# Shaping a nanobody against a Microviridae nonstructural protein

The target is a nonstructural protein, or possibly one domain of it, from an unclassified member of the Microviridae.

Target sequence: MKTWNVRDQTDTTLATTLARTYKEIEATYKHVRTAATIEDAEFYIDMVFRKKAFANDIEMEQIRRRINNGEEE

Starting nanobody: QVQLQESGGGLVQPGGSLRLSCAASGRTSGIRLASWFRQAPGKEREFVAVARWSSGETFYADSVQGRFTVSRDDAKNTVYLQMNSLKPEDTAVYYCAILQEIGRGIKYSYWGQGTQVTVSS

Here is the predicted structure of the unmutated complex.
């Protein structure tokens, strides 16, 4: 099993991954808005929220690093 | 299990408004999503709107964005569809559907029997 951990990523990787995740959320919203079936709507809504949770994990780690950098300096 | 009952359909002139209701009864805990679909004669059923039950966050089909509003009343286990600026193209049977999650990862979908909306002069 391959595990991705926000604490292990460089600042650059967090930033690029977050930007990509935001774009994926926008694209997924478009799929919800055009869903042809309840199953598709459910699928894409679940995807929106999973991607939002992932983005939130990245954002919280970025905040943690900013706080820690301020404390160390 | 959950039973859904739609109401509020009818005949309305173009530009008019209607408010649909979907009352959920039975074992209604764990509702995650409440949604509206519609089916016009000779067409496939299509998505109209959905609301996340816990947060109230909403999504709309492009064809109804800005004209329809979905909302909920937690106390009554009821979801609403306010339909404004109705067009003949909105004529359809409107169906309420919900997604229920019981325990981790166990999901069920339920559908109502539909209510007719006719937009005609």
């Amino acid at each position: 099993m391959k595990t991705w951990n926000v604490r292990d990523q460089t600042d650059t990787t967090l930033a690029t991954t977050l930007a990509r995740t935001y774009k994926e959320i926008e694209a997924t919203y478009k799929h919800v808005r055009t869903a042809a079936t309840i199953e598709d709507a459910e699928f894409y809504i679940d995807m929106v929220f999973r991607k939002k949770a992932f983005a939130n994990d990245i954002e919280m780690e970025q905040i943690r690093r900013r706080i820690n950098n301020g404390e160390e300096e | 299990q959950v039973q859904l009952q739609e109401s509020g359909g009818g005949l309305v002139q173009p530009g008019g408004s209607l408010r649909l209701s979907c009352a959920a009864s039975g074992r209604t805990s764990g509702i995650r999503l409440a949604s509206w679909f519609r089916q016009a004669p000779g067409k496939e059923r299509e998505f109209v709107a959905v609301a996340r039950w816990s947060s109230g966050e909403t999504f709309y089909a492009d064809s109804v964005q800005g004209r329809f509003t979905v909302s909920r009343d937690d106390a009554k286990n009821t979801v609403y569809l306010q339909m404004n600026s109705l067009k003949p193209e909105d004529t359809a049977v409107y169906y309420c559907a919900i997604l229920q999650e019981i325990g981790r990862g166990i999901k069920y979908s339920y559908w109502g029997q539909g209510t007719q909306v006719t937009v005609s002069s």

The site is a mostly helical stretch from target Tyr29 to Lys52, interrupted by a short loop. Residues are numbered sequentially along each chain, without an antibody numbering scheme. Every structure here is computed, and every verdict on binding comes from a prediction rather than a measurement.

Each mutant is built on and compared with the reference, the best design so far. Replacements are always in the nanobody.

## 1. Ile106→Val

The starting design has no reliable pose, so Ile106 in CDR3 has no known partners. Shortening it is predicted to be advantageous, and this mutant becomes the reference. A pose emerges, but Val106 makes no consistent target contact, leaving the gain unexplained.

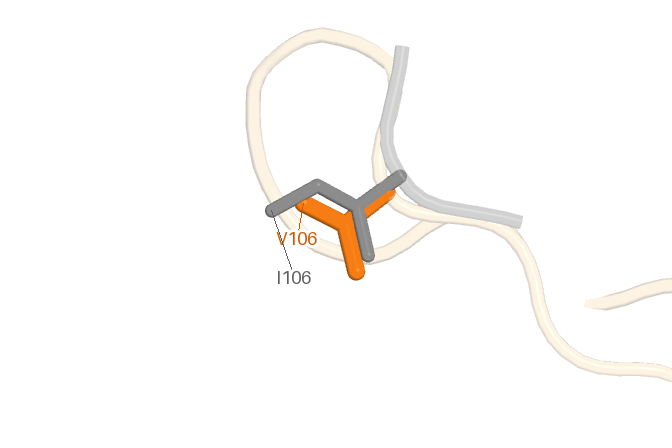
Ile106→Val, with the old side chain gray and the new one orange; target residues, blue in close-ups, are too distant to appear. Dashes in these pictures mark polar contacts in a single prediction; only those that persist from model to model count as bonds in the text.

## 2. Phe59→Val + Tyr108→Ile

Phe59 in CDR2 rests against target Tyr29, Val32 and Ile45, while Tyr108 in CDR3 has no lasting contact. The pair is predicted to be tolerated, with essentially no change, and the reference stays. Val59 reaches the same partners and Ile108 has none, suggesting that this pose needs neither ring.

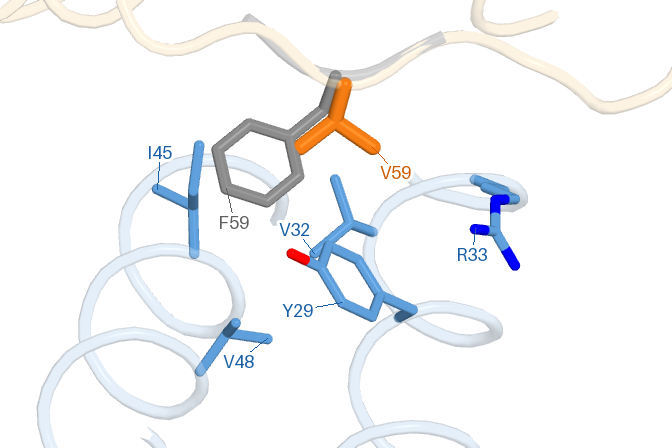
Phe59→Val beside target Tyr29, Val32 and Ile45.

## 3. Arg52→Leu + Lys107→Leu

Arg52 in CDR2 lies against target Ile45 and forms a salt bridge with Asp46. Lys107 in CDR3 touches and pairs with target Glu42. Replacing both is predicted to be damaging, and no reliable pose remains. Leucine cannot pair with an acid, a plausible cause, though neither replacement can be singled out.

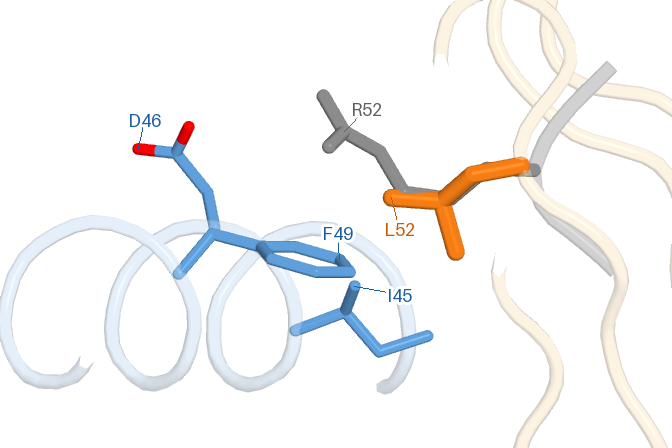
Arg52→Leu near target Ile45, Asp46 and Phe49.

## 4. Arg52→Lys

Here only Arg52, the partner of target Ile45 and Asp46, changes. The prediction is that this replacement is damaging. Lys52 merely grazes target Ile45 and Phe49, and the salt bridge is gone. Positive charge alone seems insufficient: arginine's reach and broad guanidinium group probably matter.

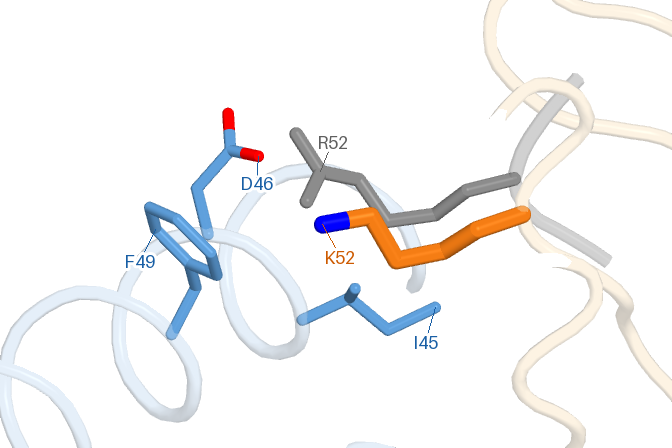
Arg52→Lys near target Ile45, Asp46 and Phe49.

## 5. Ser35→Leu + Ala97→Asp

Ser35 in CDR1 and Ala97 in CDR3 both sit against target Ile38. Together the replacements are predicted to be severely damaging. The mutant has no dependable pose, perhaps because leucine crowds a tight space, aspartate brings charge against a hydrophobic side chain, or both.

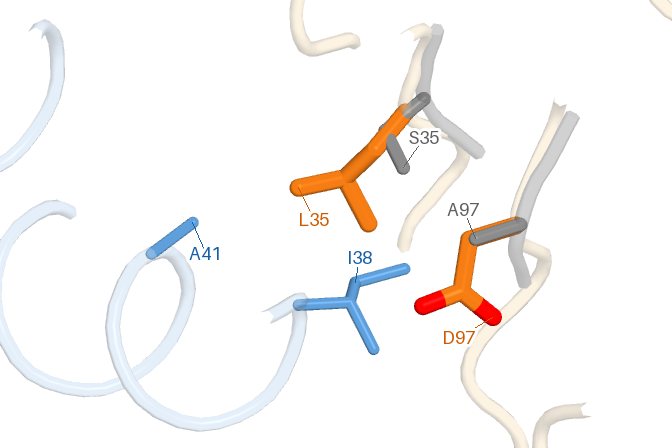
Ser35→Leu + Ala97→Asp, laid onto the earlier pose beside target Ile38 and Ala41.

## 6. Ser35→Pro + Phe59→Val

Ser35 touches target Ile38, and Phe59 covers target Tyr29, Val32 and Ile45. This combination is predicted to be damaging and leaves the pose uncertain. Since Val59 was accommodated in mutant 2, suspicion falls on proline, which restricts the backbone and lacks an amide hydrogen, but it is not tested alone.

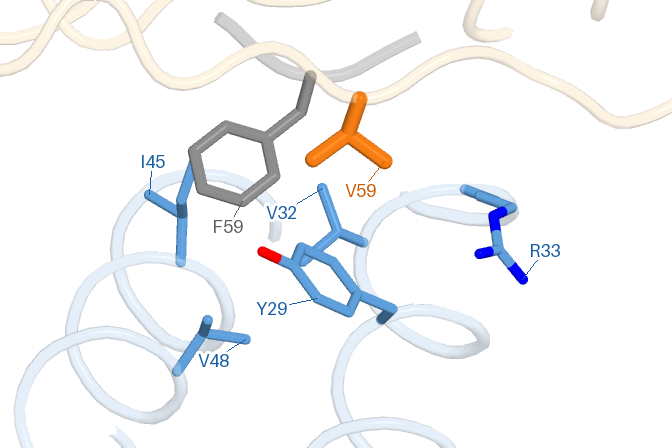
Phe59→Val beside target Tyr29, Val32 and Ile45.

## 7. Ile98→Asn

Ile98 in CDR3 only brushes target Ile38. Making it polar is predicted to be damaging. Asn98 brushes the same residue, and nanobody Phe59 even gains contact with target Phe49, so the contacts do not account for the decline.

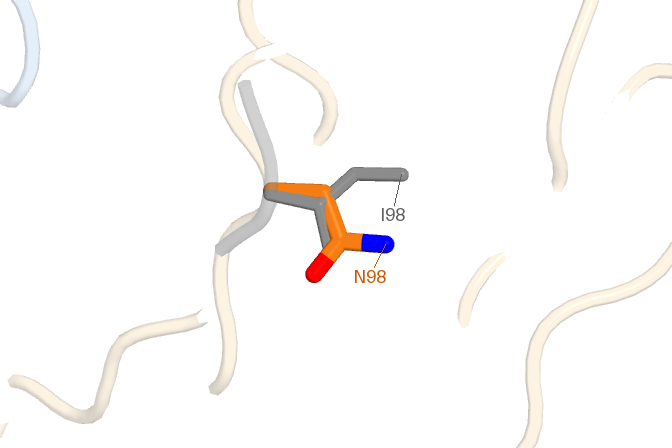
Ile98→Asn, with no target residue close enough to draw.

## 8. Leu33→His

Leu33 in CDR1 nestles against target Ile38, Glu42 and Ile45. Histidine here is predicted to be damaging. No trustworthy pose is found, and a rigid, polar ring may fit between the isoleucines less well than leucine does.

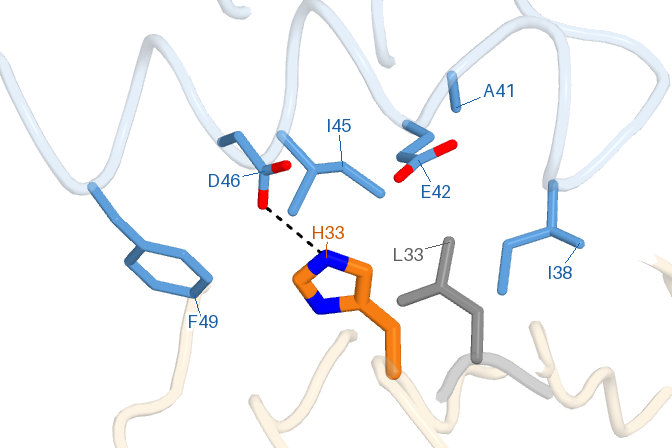
Leu33→His among target Ile38, Glu42 and Ile45.

## 9. Ser35→Tyr + Leu99→Tyr

Ser35 contacts target Ile38, while Leu99 in CDR3 meets target Ile38 and Glu42. The double replacement is predicted to be highly damaging, with no settled pose. Two large rings may overcrowd the area. Every mutant at position 35 has fared poorly, although each carries a second replacement.

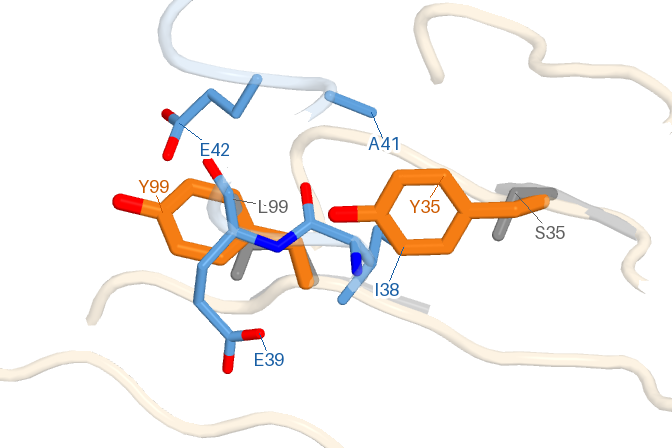
Ser35→Tyr + Leu99→Tyr, laid onto the earlier pose near target Ile38, Ala41 and Glu42.

## 10. Ile98→Leu + Leu99→Ser

Ile98 grazes target Ile38, and Leu99 presses on target Ile38 and Glu42. Changing both is predicted to be advantageous, and both replacements pass into the new reference.

Neither new residue holds a contact, but the pose shifts. Nanobody Leu33 leaves target Ile38 and gains Phe49, while framework Phe37 and Arg45 reach target Ala41 and Ile38, respectively. Nanobody Arg32 loses its salt bridges to target Glu42 and Asp46. The gain probably comes from this different seating.

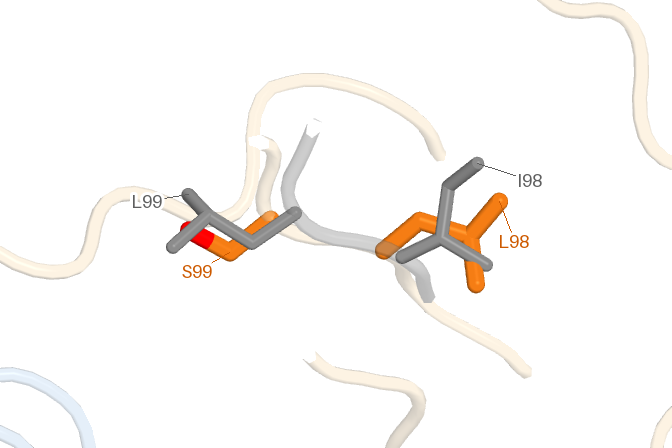
Ile98→Leu + Leu99→Ser, with no target residue close enough to draw.

## 11. Tyr108→Ile

In the current pose, Tyr108 lies against target Glu42 and makes a backbone hydrogen bond to it. Isoleucine is predicted to be strongly damaging, and the pose becomes unreliable. The same replacement was accommodated in mutant 2, when this position had no steady contact. The ring now probably helps seat CDR3.

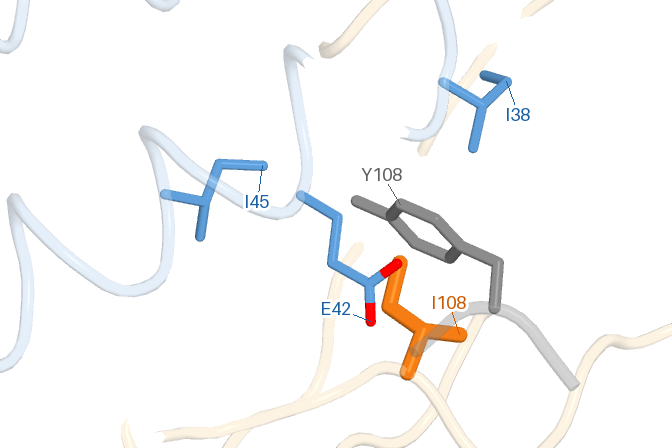
Tyr108→Ile near target Ile38, Glu42 and Ile45.

## 12. Gly103→Arg + Val106→Lys

Gly103 and Val106 in CDR3 both make backbone hydrogen bonds to target Asp46, and Val106 also rests on Asp46 and Glu42. Adding the positive charges is predicted to be very damaging.

Neither new residue keeps a contact. The pose shifts, restoring nanobody Arg32's salt bridges but losing the contacts gained in mutant 10. Long side chains may disturb the loop shape that presents its backbone to target Asp46, despite their complementary charge.

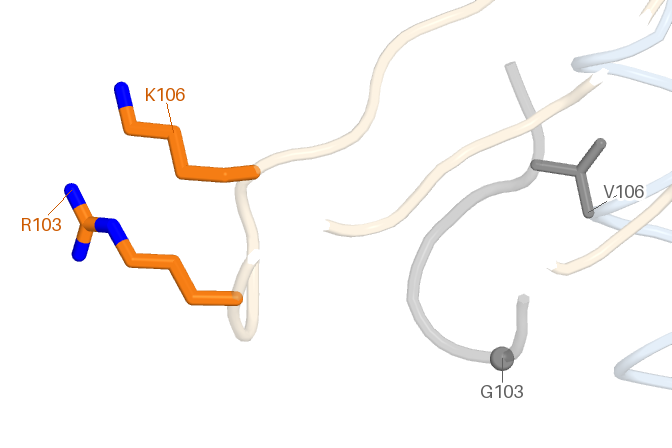
Gly103→Arg + Val106→Lys, with no target residue close enough to draw.

## 13. Ser99→Leu

Ser99 has no persistent target contact. Restoring leucine is predicted to be heavily damaging. Leu99 again meets target Ile38 and Glu42, and the pose shifts: nanobody Arg32's salt bridges return, while the contacts gained in mutant 10 disappear.

Because Leu98 stays, this isolates the importance of Ser99. A side chain can make contacts of its own yet apparently obstruct a better overall fit.

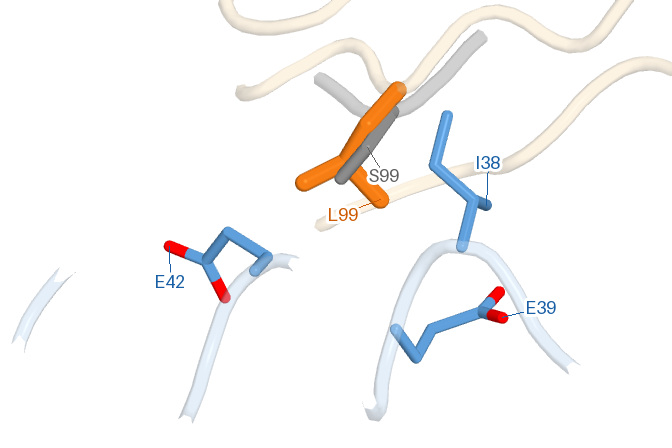
Ser99→Leu near target Ile38, Glu39 and Glu42.

## 14. Glu57→Trp + Phe59→Val

In CDR2, Glu57 forms a salt bridge with target Lys52, and Phe59 now touches target Tyr29, Val48 and Phe49. This pair is predicted to be strongly advantageous, and the mutant becomes the reference.

Trp57 gives up the salt bridge but hydrogen-bonds to target Tyr29 and lies against Tyr29 and Phe49. Val59 meets target Tyr29 and Val32, and framework Phe47 gains target Ala35. The broad indole seems suited to this aromatic patch, and valine may leave it room, though their contributions are not separated here.

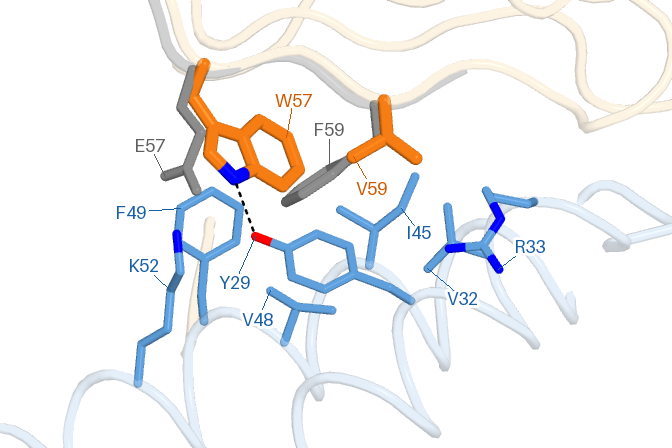
Glu57→Trp + Phe59→Val near target Tyr29, Val32, Phe49 and Lys52.

## 15. Trp57→Val

Trp57 spans target Tyr29 and Phe49, with a hydrogen bond to the tyrosine. Valine in its place is predicted to be severely damaging. Val57 touches only target Phe49, and the pose shifts, again losing the contacts gained in mutant 10. Hydrophobicity alone appears inadequate; tryptophan's size, its hydrogen bond or both probably anchor this end.

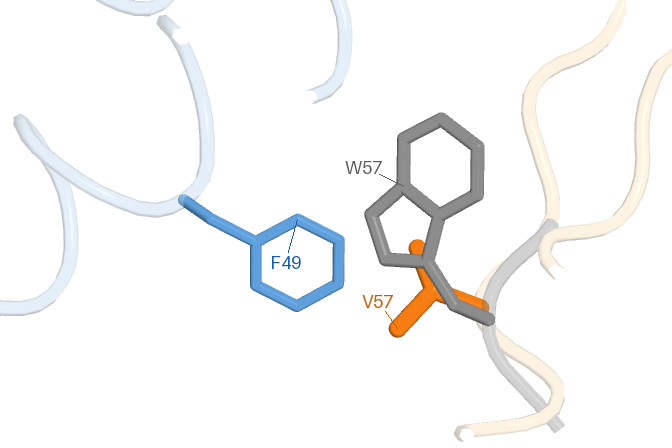
Trp57→Val beside target Phe49.

## 16. Gly103→Asp + Tyr108→Trp

Gly103 makes a backbone hydrogen bond to target Asp46, while Tyr108 makes one to target Glu42 and rests against it. The combined change is predicted to be damaging.

Trp108 preserves those contacts and adds target Ile45. However, Asp103 loses its bond to target Asp46, as do nanobody Arg104 and Gly105, and Val106 trades target Glu42 for Ile45. Charge repulsion or the loss of glycine's flexibility could explain this, but tryptophan may also contribute.

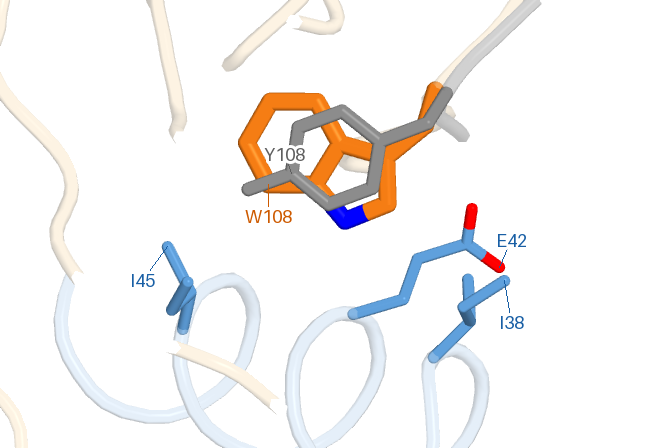
Tyr108→Trp near target Ile38, Glu42 and Ile45.

## The resulting design

The best design is mutant 14, carrying Glu57→Trp + Phe59→Val + Ile98→Leu + Leu99→Ser + Ile106→Val. It is predicted to bind far better than the start, with a confidently modelled interface.

Final sequence: QVQLQESGGGLVQPGGSLRLSCAASGRTSGIRLASWFRQAPGKEREFVAVARWSSGWTVYADSVQGRFTVSRDDAKNTVYLQMNSLKPEDTAVYYCALSQEIGRGVKYSYWGQGTQVTVSS

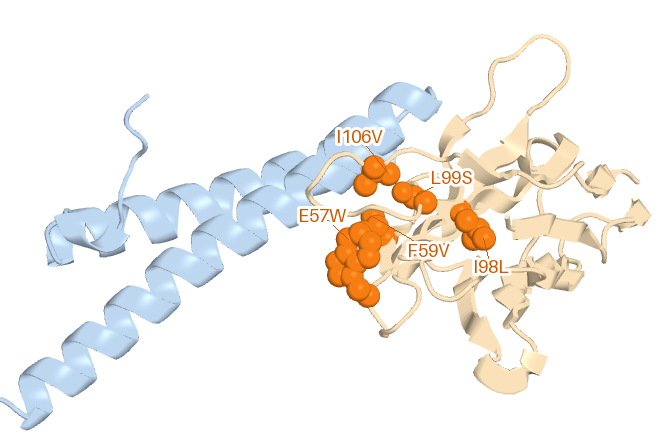
The final complex, with the target pale blue, the nanobody pale orange and side chains that differ from the start as orange spheres.

## What this target wants

At target Tyr29 and Phe49, the predictions favor a large aromatic that can hydrogen-bond, Trp57, with compact Val59 alongside. Nanobody Leu33, Arg52 and Ile102 also surround target Phe49.

At the target's acids, they favor backbone hydrogen bonds: nanobody residues 103 to 106 bind Asp46, and Tyr108 binds Glu42. Keep glycine at 103, valine at 106 and an aromatic at 108. A small residue at 99, here serine, appears to let framework Phe37 and Arg45 settle on target Ile38 and Ala41. Nanobody Trp111 also meets target Ile38, Phe47 covers target Val32 and Ala35, and Asp62 pairs with target Arg33, though these framework positions are untested.

The predictions argue against leucine at 99, valine at 57 and, in the final pose, isoleucine at 108. They also discourage charged residues at 103 and changes to Ser35, both tested only in combinations. In the earlier pose, His33, Lys52 and Asn98 are each unfavorable in the nanobody. Overall, close shape fit appears to serve this site better than extra salt bridges.